The binder, a nanobody, covered a largely helical surface of a DUF4878 domain-containing protein from Cardiobacterium, where leucines, isoleucines and phenylalanines lay alongside charged side chains, with strands and loops completing the site.

Target sequence: MKKLLLTFTAILASIAHAADSPKETAQTFFHELFAGDADKAAELIYLSPEVIQESAQQGIDEAMLKSQIIELITMRREQAVKEGSIPTAEVGDITYTSSDKTAAKVAITLKKPKSGKSGGESDTLDLIKTDKGWKINLQ

Starting nanobody: QVQLQESGGGLVQPGGSLRLSCAASGSIFSLSEMGWYRQAPGKQRELVAAILSAWIFTYADSVKGRFTISRDNAKNTVYLQMNSLKPEDTAVYYCTAFLPSIGKEYWGQGTQVTVSS

Here is the predicted structure of the unmutated complex.
Amino acid sequence: MKKLLLTFTAILASIAHAADSPKETAQTFFHELFAGDADKAAELIYLSPEVIQESAQQGIDEAMLKSQIIELITMRREQAVKEGSIPTAEVGDITYTSSDKTAAKVAITLKKPKSGKSGGESDTLDLIKTDKGWKINLQ
Amino acid sequence: QVQLQESGGGLVQPGGSLRLSCAASGSIFSLSEMGWYRQAPGKQRELVAAILSAWIFTYADSVKGRFTISRDNAKNTVYLQMNSLKPEDTAVYYCTAFLPSIGKEYWGQGTQVTVSS
């Protein structure tokens, strides 16, 4: 019984790690962003060395940057809930944008219930692979 | 020096269009919520639109369906496309960036938009 439970837990953890790809990272990001945990969404956002260094010169460390992102996500999600306008995202095809496959673009279709349109807004999401996995590159 | 610079304001007839631009001169703004506020004479400043990303944005009710905010990460620039302009849209428009975790607000100098026949 305990060995089977530990094996099941290890399989779930392995499946989560095996799913660490640009497309699955984008899917996880939008799930956490709109319906999940703002902390987890913020953890998937890339903090470049340039942003970290410039922020530190202004007395803003990396933890404060993450807290800022969490607060902005939380505030905008609360507003979208109040307005009944939480979007859904469809994550499409990926294109690697670097030869070493550490940068990618993912096609995104965003649909809002109260946009007055049945169709979504199309865009691309930039991702970069770090030593901590794929991250959303807003920079 | 960290700065926000607006452009694109002017005089336009009712029903016309303008596109405002805001260039940011610091990389920290790529992770900030940027936006547009406006202030008409004798009135308080009000939010027009704000954007963190193409998927995290908001609009004031008075401009929904007429205005579109967008962001070009490569140029560190935020745009406000203003269509179907009305005389009540007349105001000074300010580009903004908010970093709430550090309690800082950044404001541009403002650009005048005048909608009149």

Numbering is sequential along each chain and follows no antibody scheme. All structures and outcomes here are a model's predictions, plausible but untested by experiment.

## Design 1: position 31

The CDR1 substitution p.Leu31Phe left computed binding about the same. The ring kept leucine's contacts with target Leu47 and Val51 and added Ile45, Ile69 and Leu138. Backbone hydrogen bonds from CDR1 to target Gln68 and Glu54 disappeared, perhaps offsetting the extra packing.

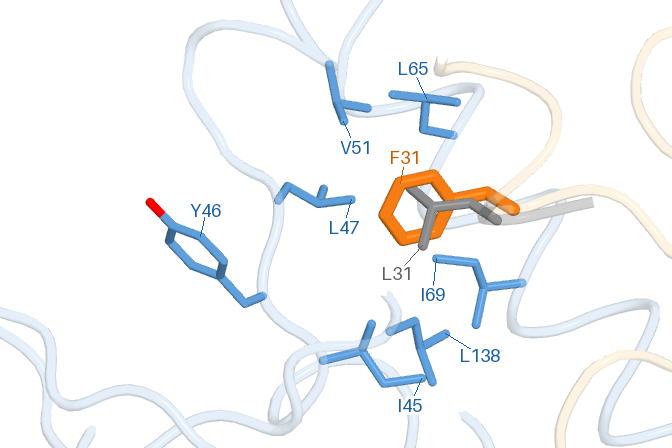
The p.Leu31Phe site, old side chain gray and new orange, with target residues including Leu47, Val51 and Ile69 in blue. Only one of the repeated predictions is pictured each time, with dashes for its possible hydrogen bonds; the text counts only contacts that most of the models share.

## Design 2: position 27

Computed binding went down with p.Ser27Phe in CDR1. Serine had hydrogen-bonded to target Glu54 through both backbone and side chain. The variant could not be placed reliably, so blaming the lost hydroxyl or added bulk is only an inference.

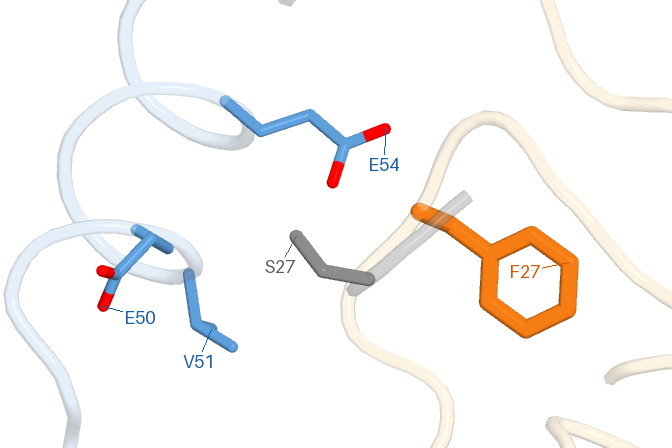
The p.Ser27Phe variant laid onto the earlier pose, near target Glu50, Val51 and Glu54.

## Design 3: position 52

In CDR2, p.Leu52Gly made little difference to computed binding. Packing against target Leu72 vanished, but binder Ala54 reached target Leu33 and binder Ile56 traded that residue for Phe34, possibly compensating.

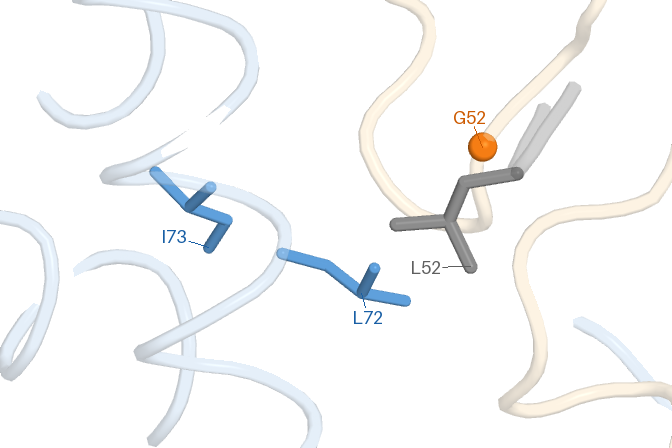
The p.Leu52Gly site beside target Leu72 and Ile73.

## Design 4: position 102

Computed binding held steady with p.Ile102Met in CDR3. Isoleucine had rested against target Ile60 and Met64. Methionine, also hydrophobic, kept only Ile60, suggesting that the other contact was dispensable.

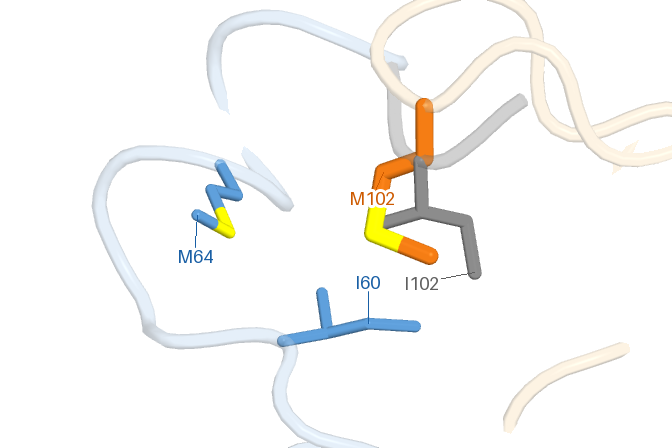
The p.Ile102Met site with target Ile60 and Met64.

## Design 5: position 50

With p.Ala50Leu in CDR2, computed binding was essentially unchanged. Both residues merely grazed target Arg76, so the larger side chain apparently found little to grip.

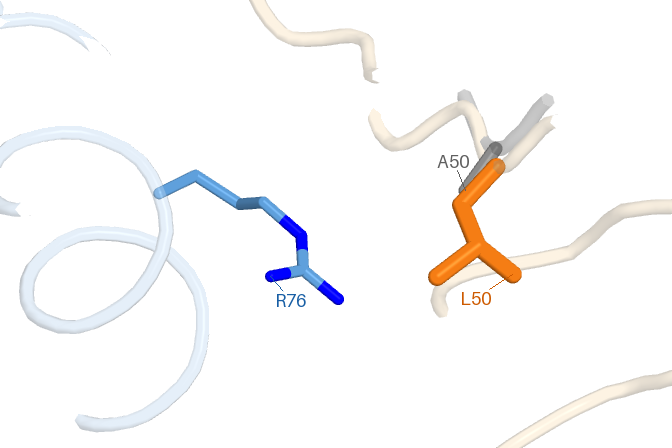
The p.Ala50Leu site near target Arg76.

## Design 6: positions 50 and 57

Pairing p.Ala50Tyr with p.Phe57Tyr in CDR2 kept computed binding level. Binder Tyr50 now leaned on target Arg76, while binder Tyr57 retained the packing against target Lys112 and added hydrogen bonds to it and Glu121. These extra contacts did not explain the flat result.

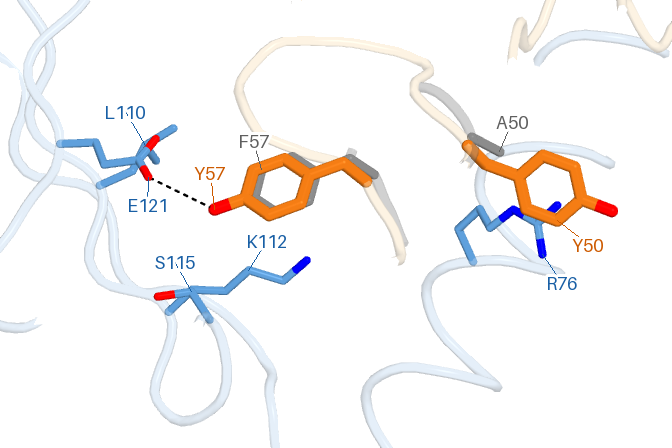
The p.Ala50Tyr and p.Phe57Tyr sites with target residues including Arg76, Lys112 and Glu121.

## Design 7: position 52

The substitution p.Leu52Lys sent computed binding sharply down. Leucine had lain against target Leu72, and no dependable pose emerged for lysine. Since glycine was tolerated, the likely problem was a long, positive side chain beside hydrophobic target residues and Arg76.

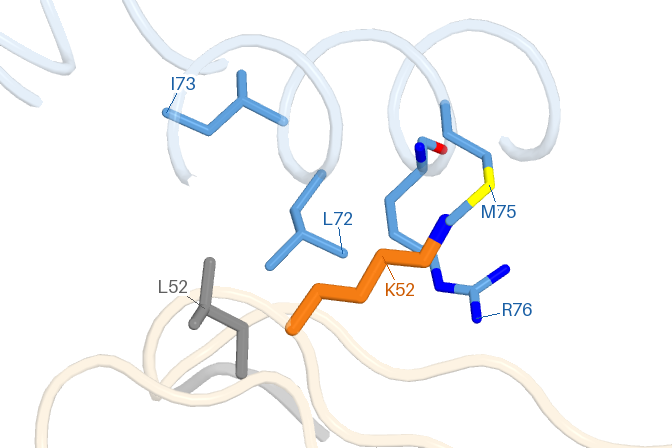
The p.Leu52Lys variant overlaid on the earlier pose, with target Leu72, Ile73, Met75 and Arg76.

## Design 8: position 57

Computed binding scarcely moved with p.Phe57Gln. Glutamine only brushed target Lys112, against which the ring had packed, suggesting that this packing contributed little. The starting nanobody remained the running best.

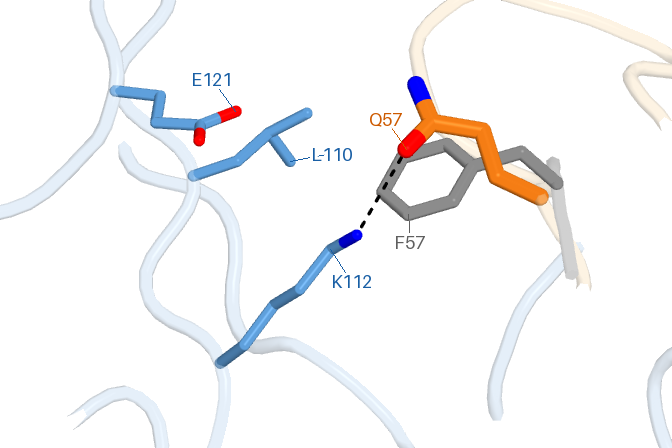
The p.Phe57Gln site with target Leu110, Lys112 and Glu121.

## Design 9: positions 29 and 56

Together, p.Phe29Gly in CDR1 and p.Ile56Leu in CDR2 took computed binding up, and both entered the running best. Binder Phe29 had made no lasting contact, and glycine only skimmed target Leu138 and Gln139. Binder Leu56 kept isoleucine's contacts with target Leu33 and Arg76 and added Phe34 and Arg77.

The nanobody also shifted, bringing its Leu31, Leu52 and Trp55 against target Leu138, Ile73 and Phe34, respectively, while CDR1 lost its hydrogen bonds to target Glu54. Better hydrophobic packing plausibly outweighed that loss, though neither substitution can be credited alone.

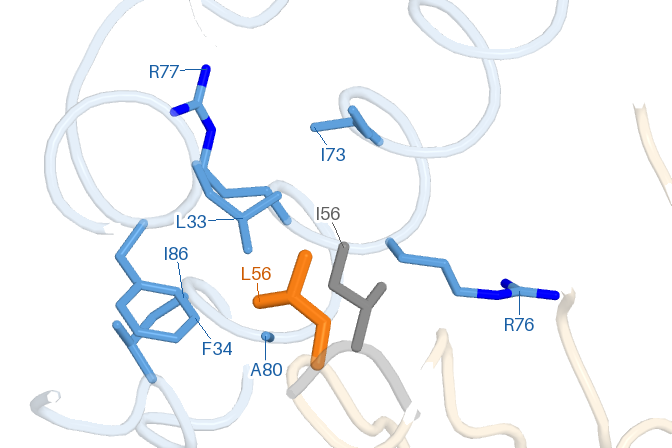
The p.Ile56Leu site among target residues including Leu33, Phe34, Arg76 and Arg77.

## Design 10: position 57

Against the new running best, p.Phe57Ile produced no real change in computed binding. Packing against target Ser85 and Lys112 was lost, but the backbone hydrogen bond to Ser85 survived. Again the ring seemed optional.

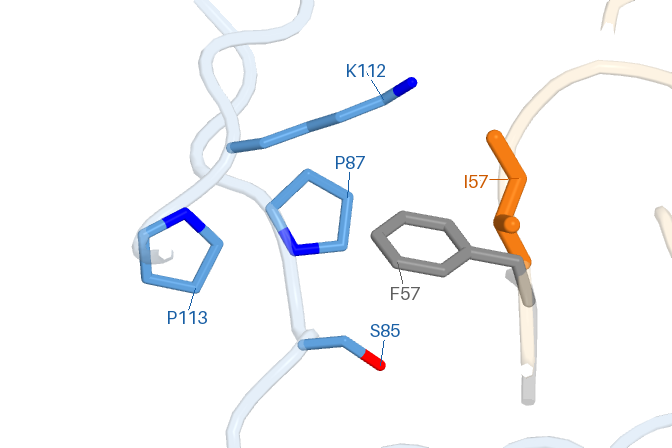
The p.Phe57Ile site with target Ser85, Pro87, Lys112 and Pro113.

## Design 11: position 53

Computed binding went up substantially with p.Ser53Asp in CDR2, which was carried forward. Serine had no stable target partner, and aspartate only grazed target Leu138, while binder Ser101 gained packing against target Leu65. Such modest changes did not account for so large a gain.

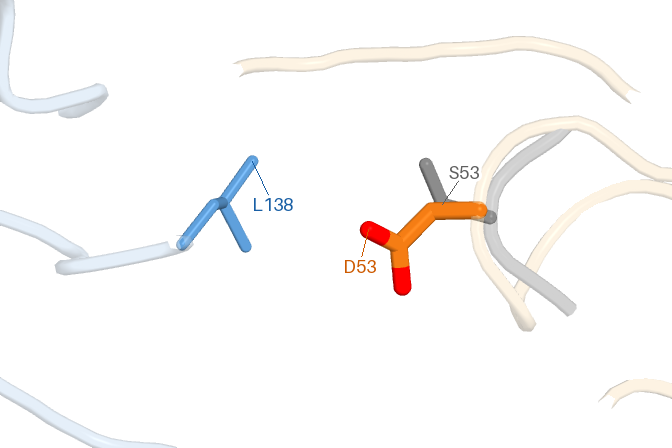
The p.Ser53Asp site near target Leu138.

## Design 12: position 31

With p.Leu31Gly, computed binding went far down. Leucine had nestled against target Ile45, Ile69 and Leu138, and the variant's placement was uncertain. Given the earlier tolerance of phenylalanine, this patch probably needed a sizeable hydrophobic side chain, though glycine may also have loosened the loop.

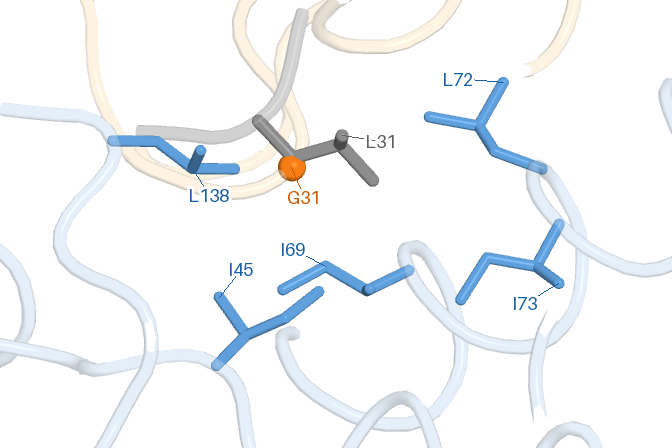
The p.Leu31Gly site with target residues including Ile45, Ile69 and Leu138.

## Design 13: position 29

Introducing p.Gly29Ser left computed binding about where it was. Serine firmed up glycine's glancing contact with target Gln139, while binder Thr58 lost its packing against target Gln79. The running best kept glycine.

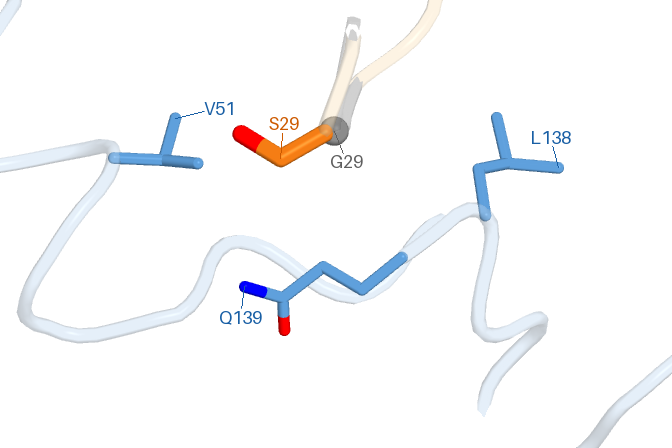
The p.Gly29Ser site with target Val51, Leu138 and Gln139.

## Design 14: position 54

The CDR2 substitution p.Ala54Lys moved computed binding up and joined the running best. Alanine had hardly reached target Leu110, whereas lysine formed a salt bridge with Asp123 on a target strand. Its length and complementary charge probably explained the gain.

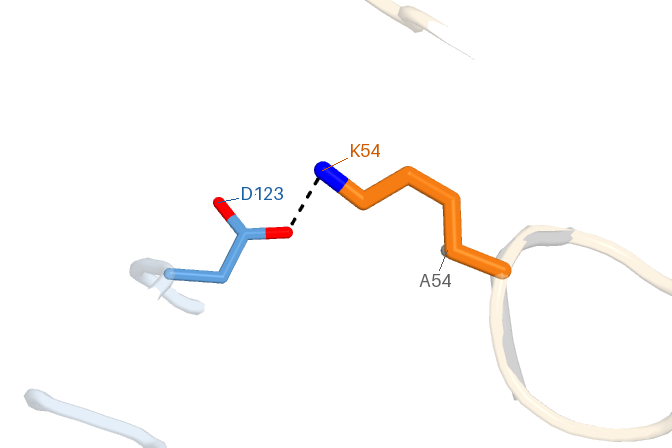
The p.Ala54Lys site with target Asp123.

## Design 15: position 29

Repeated with binder Lys54 present, p.Gly29Ser had no appreciable effect on computed binding and was not retained. Serine again settled against target Gln139, which glycine only brushed. Binder Ser30 gained target Val51 as binder Leu31 lost target Ile73, perhaps an even trade.

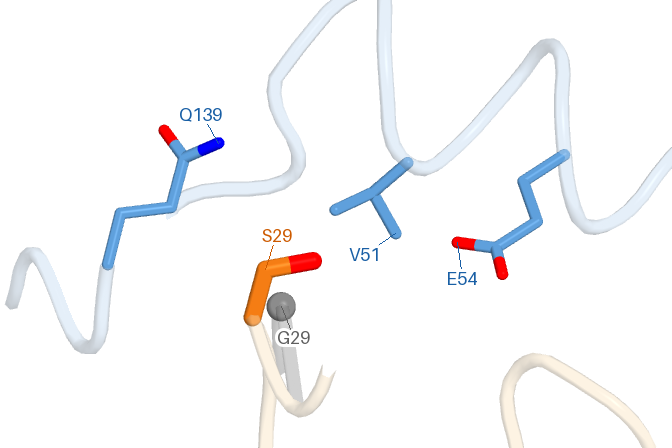
The p.Gly29Ser site with target Val51, Glu54 and Gln139.

## Design 16: positions 52 and 103

Combining p.Leu52Ile in CDR2 with p.Gly103Leu in CDR3 drove computed binding steeply down. Binder Ile52 kept target Leu72 and Arg76, but both it and binder Leu31 lost target Ile73. Binder Leu103 pressed against target Ile60 and Gln68, which glycine had skimmed, and binder Ser101 lost target Leu65. Branching near the backbone at 52 or bulk at 103 may have disturbed the fit, but their effects could not be separated.

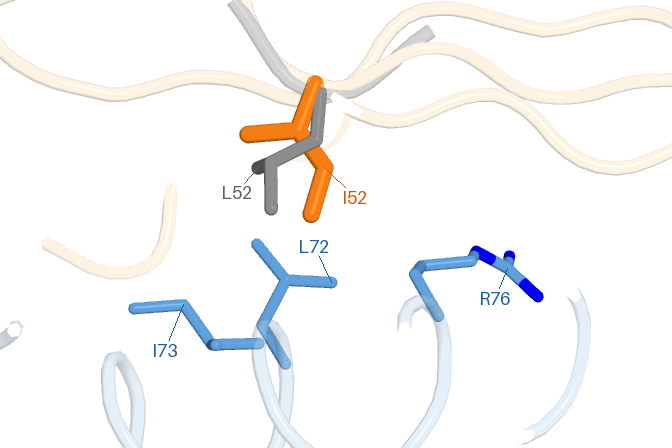
The p.Leu52Ile site with target Leu72, Ile73 and Arg76.

## Design 17: position 56

After p.Leu56Pro, computed binding went down heavily. Leucine's packing against target Leu33, Phe34, Arg76 and Arg77 gave way to a faint touch on Leu110. The nanobody shifted, and its Leu52 left target Leu72 and Ile73. Proline's short ring and constrained backbone probably disrupted the seating of CDR2.

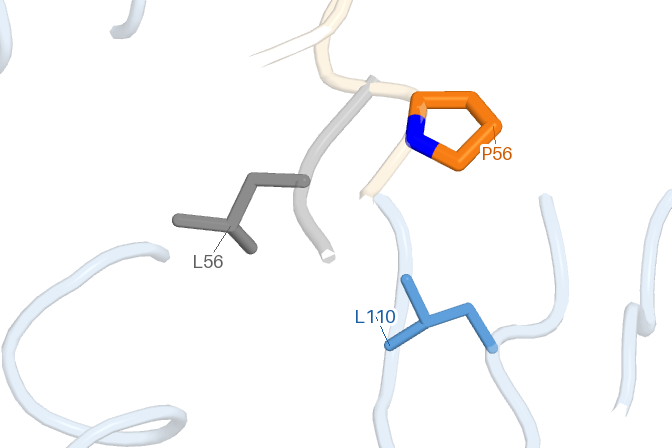
The p.Leu56Pro site near target Leu110, with the old binder laid onto the new pose.

## The overall best and the target's preferences

Design 14 was the overall best, carrying p.Phe29Gly, p.Ser53Asp, p.Ala54Lys and p.Ile56Leu. Its computed binding was far above the start, and its interface was confidently predicted.

Final nanobody: QVQLQESGGGLVQPGGSLRLSCAASGSIGSLSEMGWYRQAPGKQRELVAAILDKWLFTYADSVKGRFTISRDNAKNTVYLQMNSLKPEDTAVYYCTAFLPSIGKEYWGQGTQVTVSS

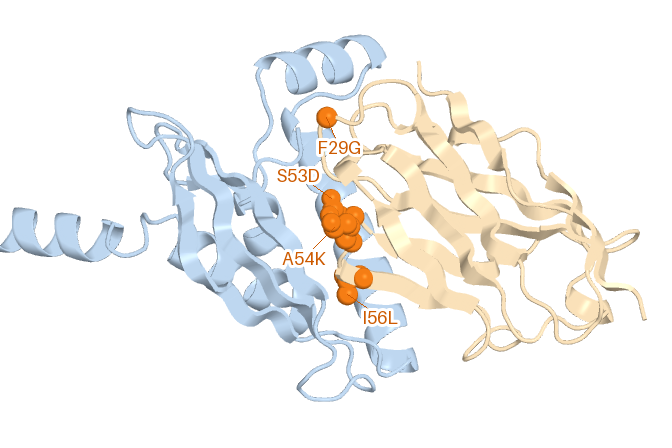
The final complex, target pale blue and binder pale orange, with side chains that differ from the start as orange spheres.

The predictions favored a hydrophobic interface centered on CDR2. Binder Leu56 covered target Leu33 and Phe34 alongside binder Trp55, which was never varied and also reached target Phe29 and Phe30. In CDR1, position 31 called for a substantial nonpolar side chain such as leucine or phenylalanine.

Around that core, the predictions favored lysine at 54, facing target Asp123, and aspartate at 53, for reasons that remained unclear. Binder Glu33 paired with target Arg76, and binder Thr58 and Tyr59 hydrogen-bonded to target Glu83, although none of the three was varied. Binder positions 50, 57 and 102 tolerated the replacements tried, and glycine or serine served at 29.

The predictions argued against glycine at 31, lysine at 52, proline at 56, phenylalanine at 27 in the starting nanobody, and isoleucine at 52 combined with leucine at 103.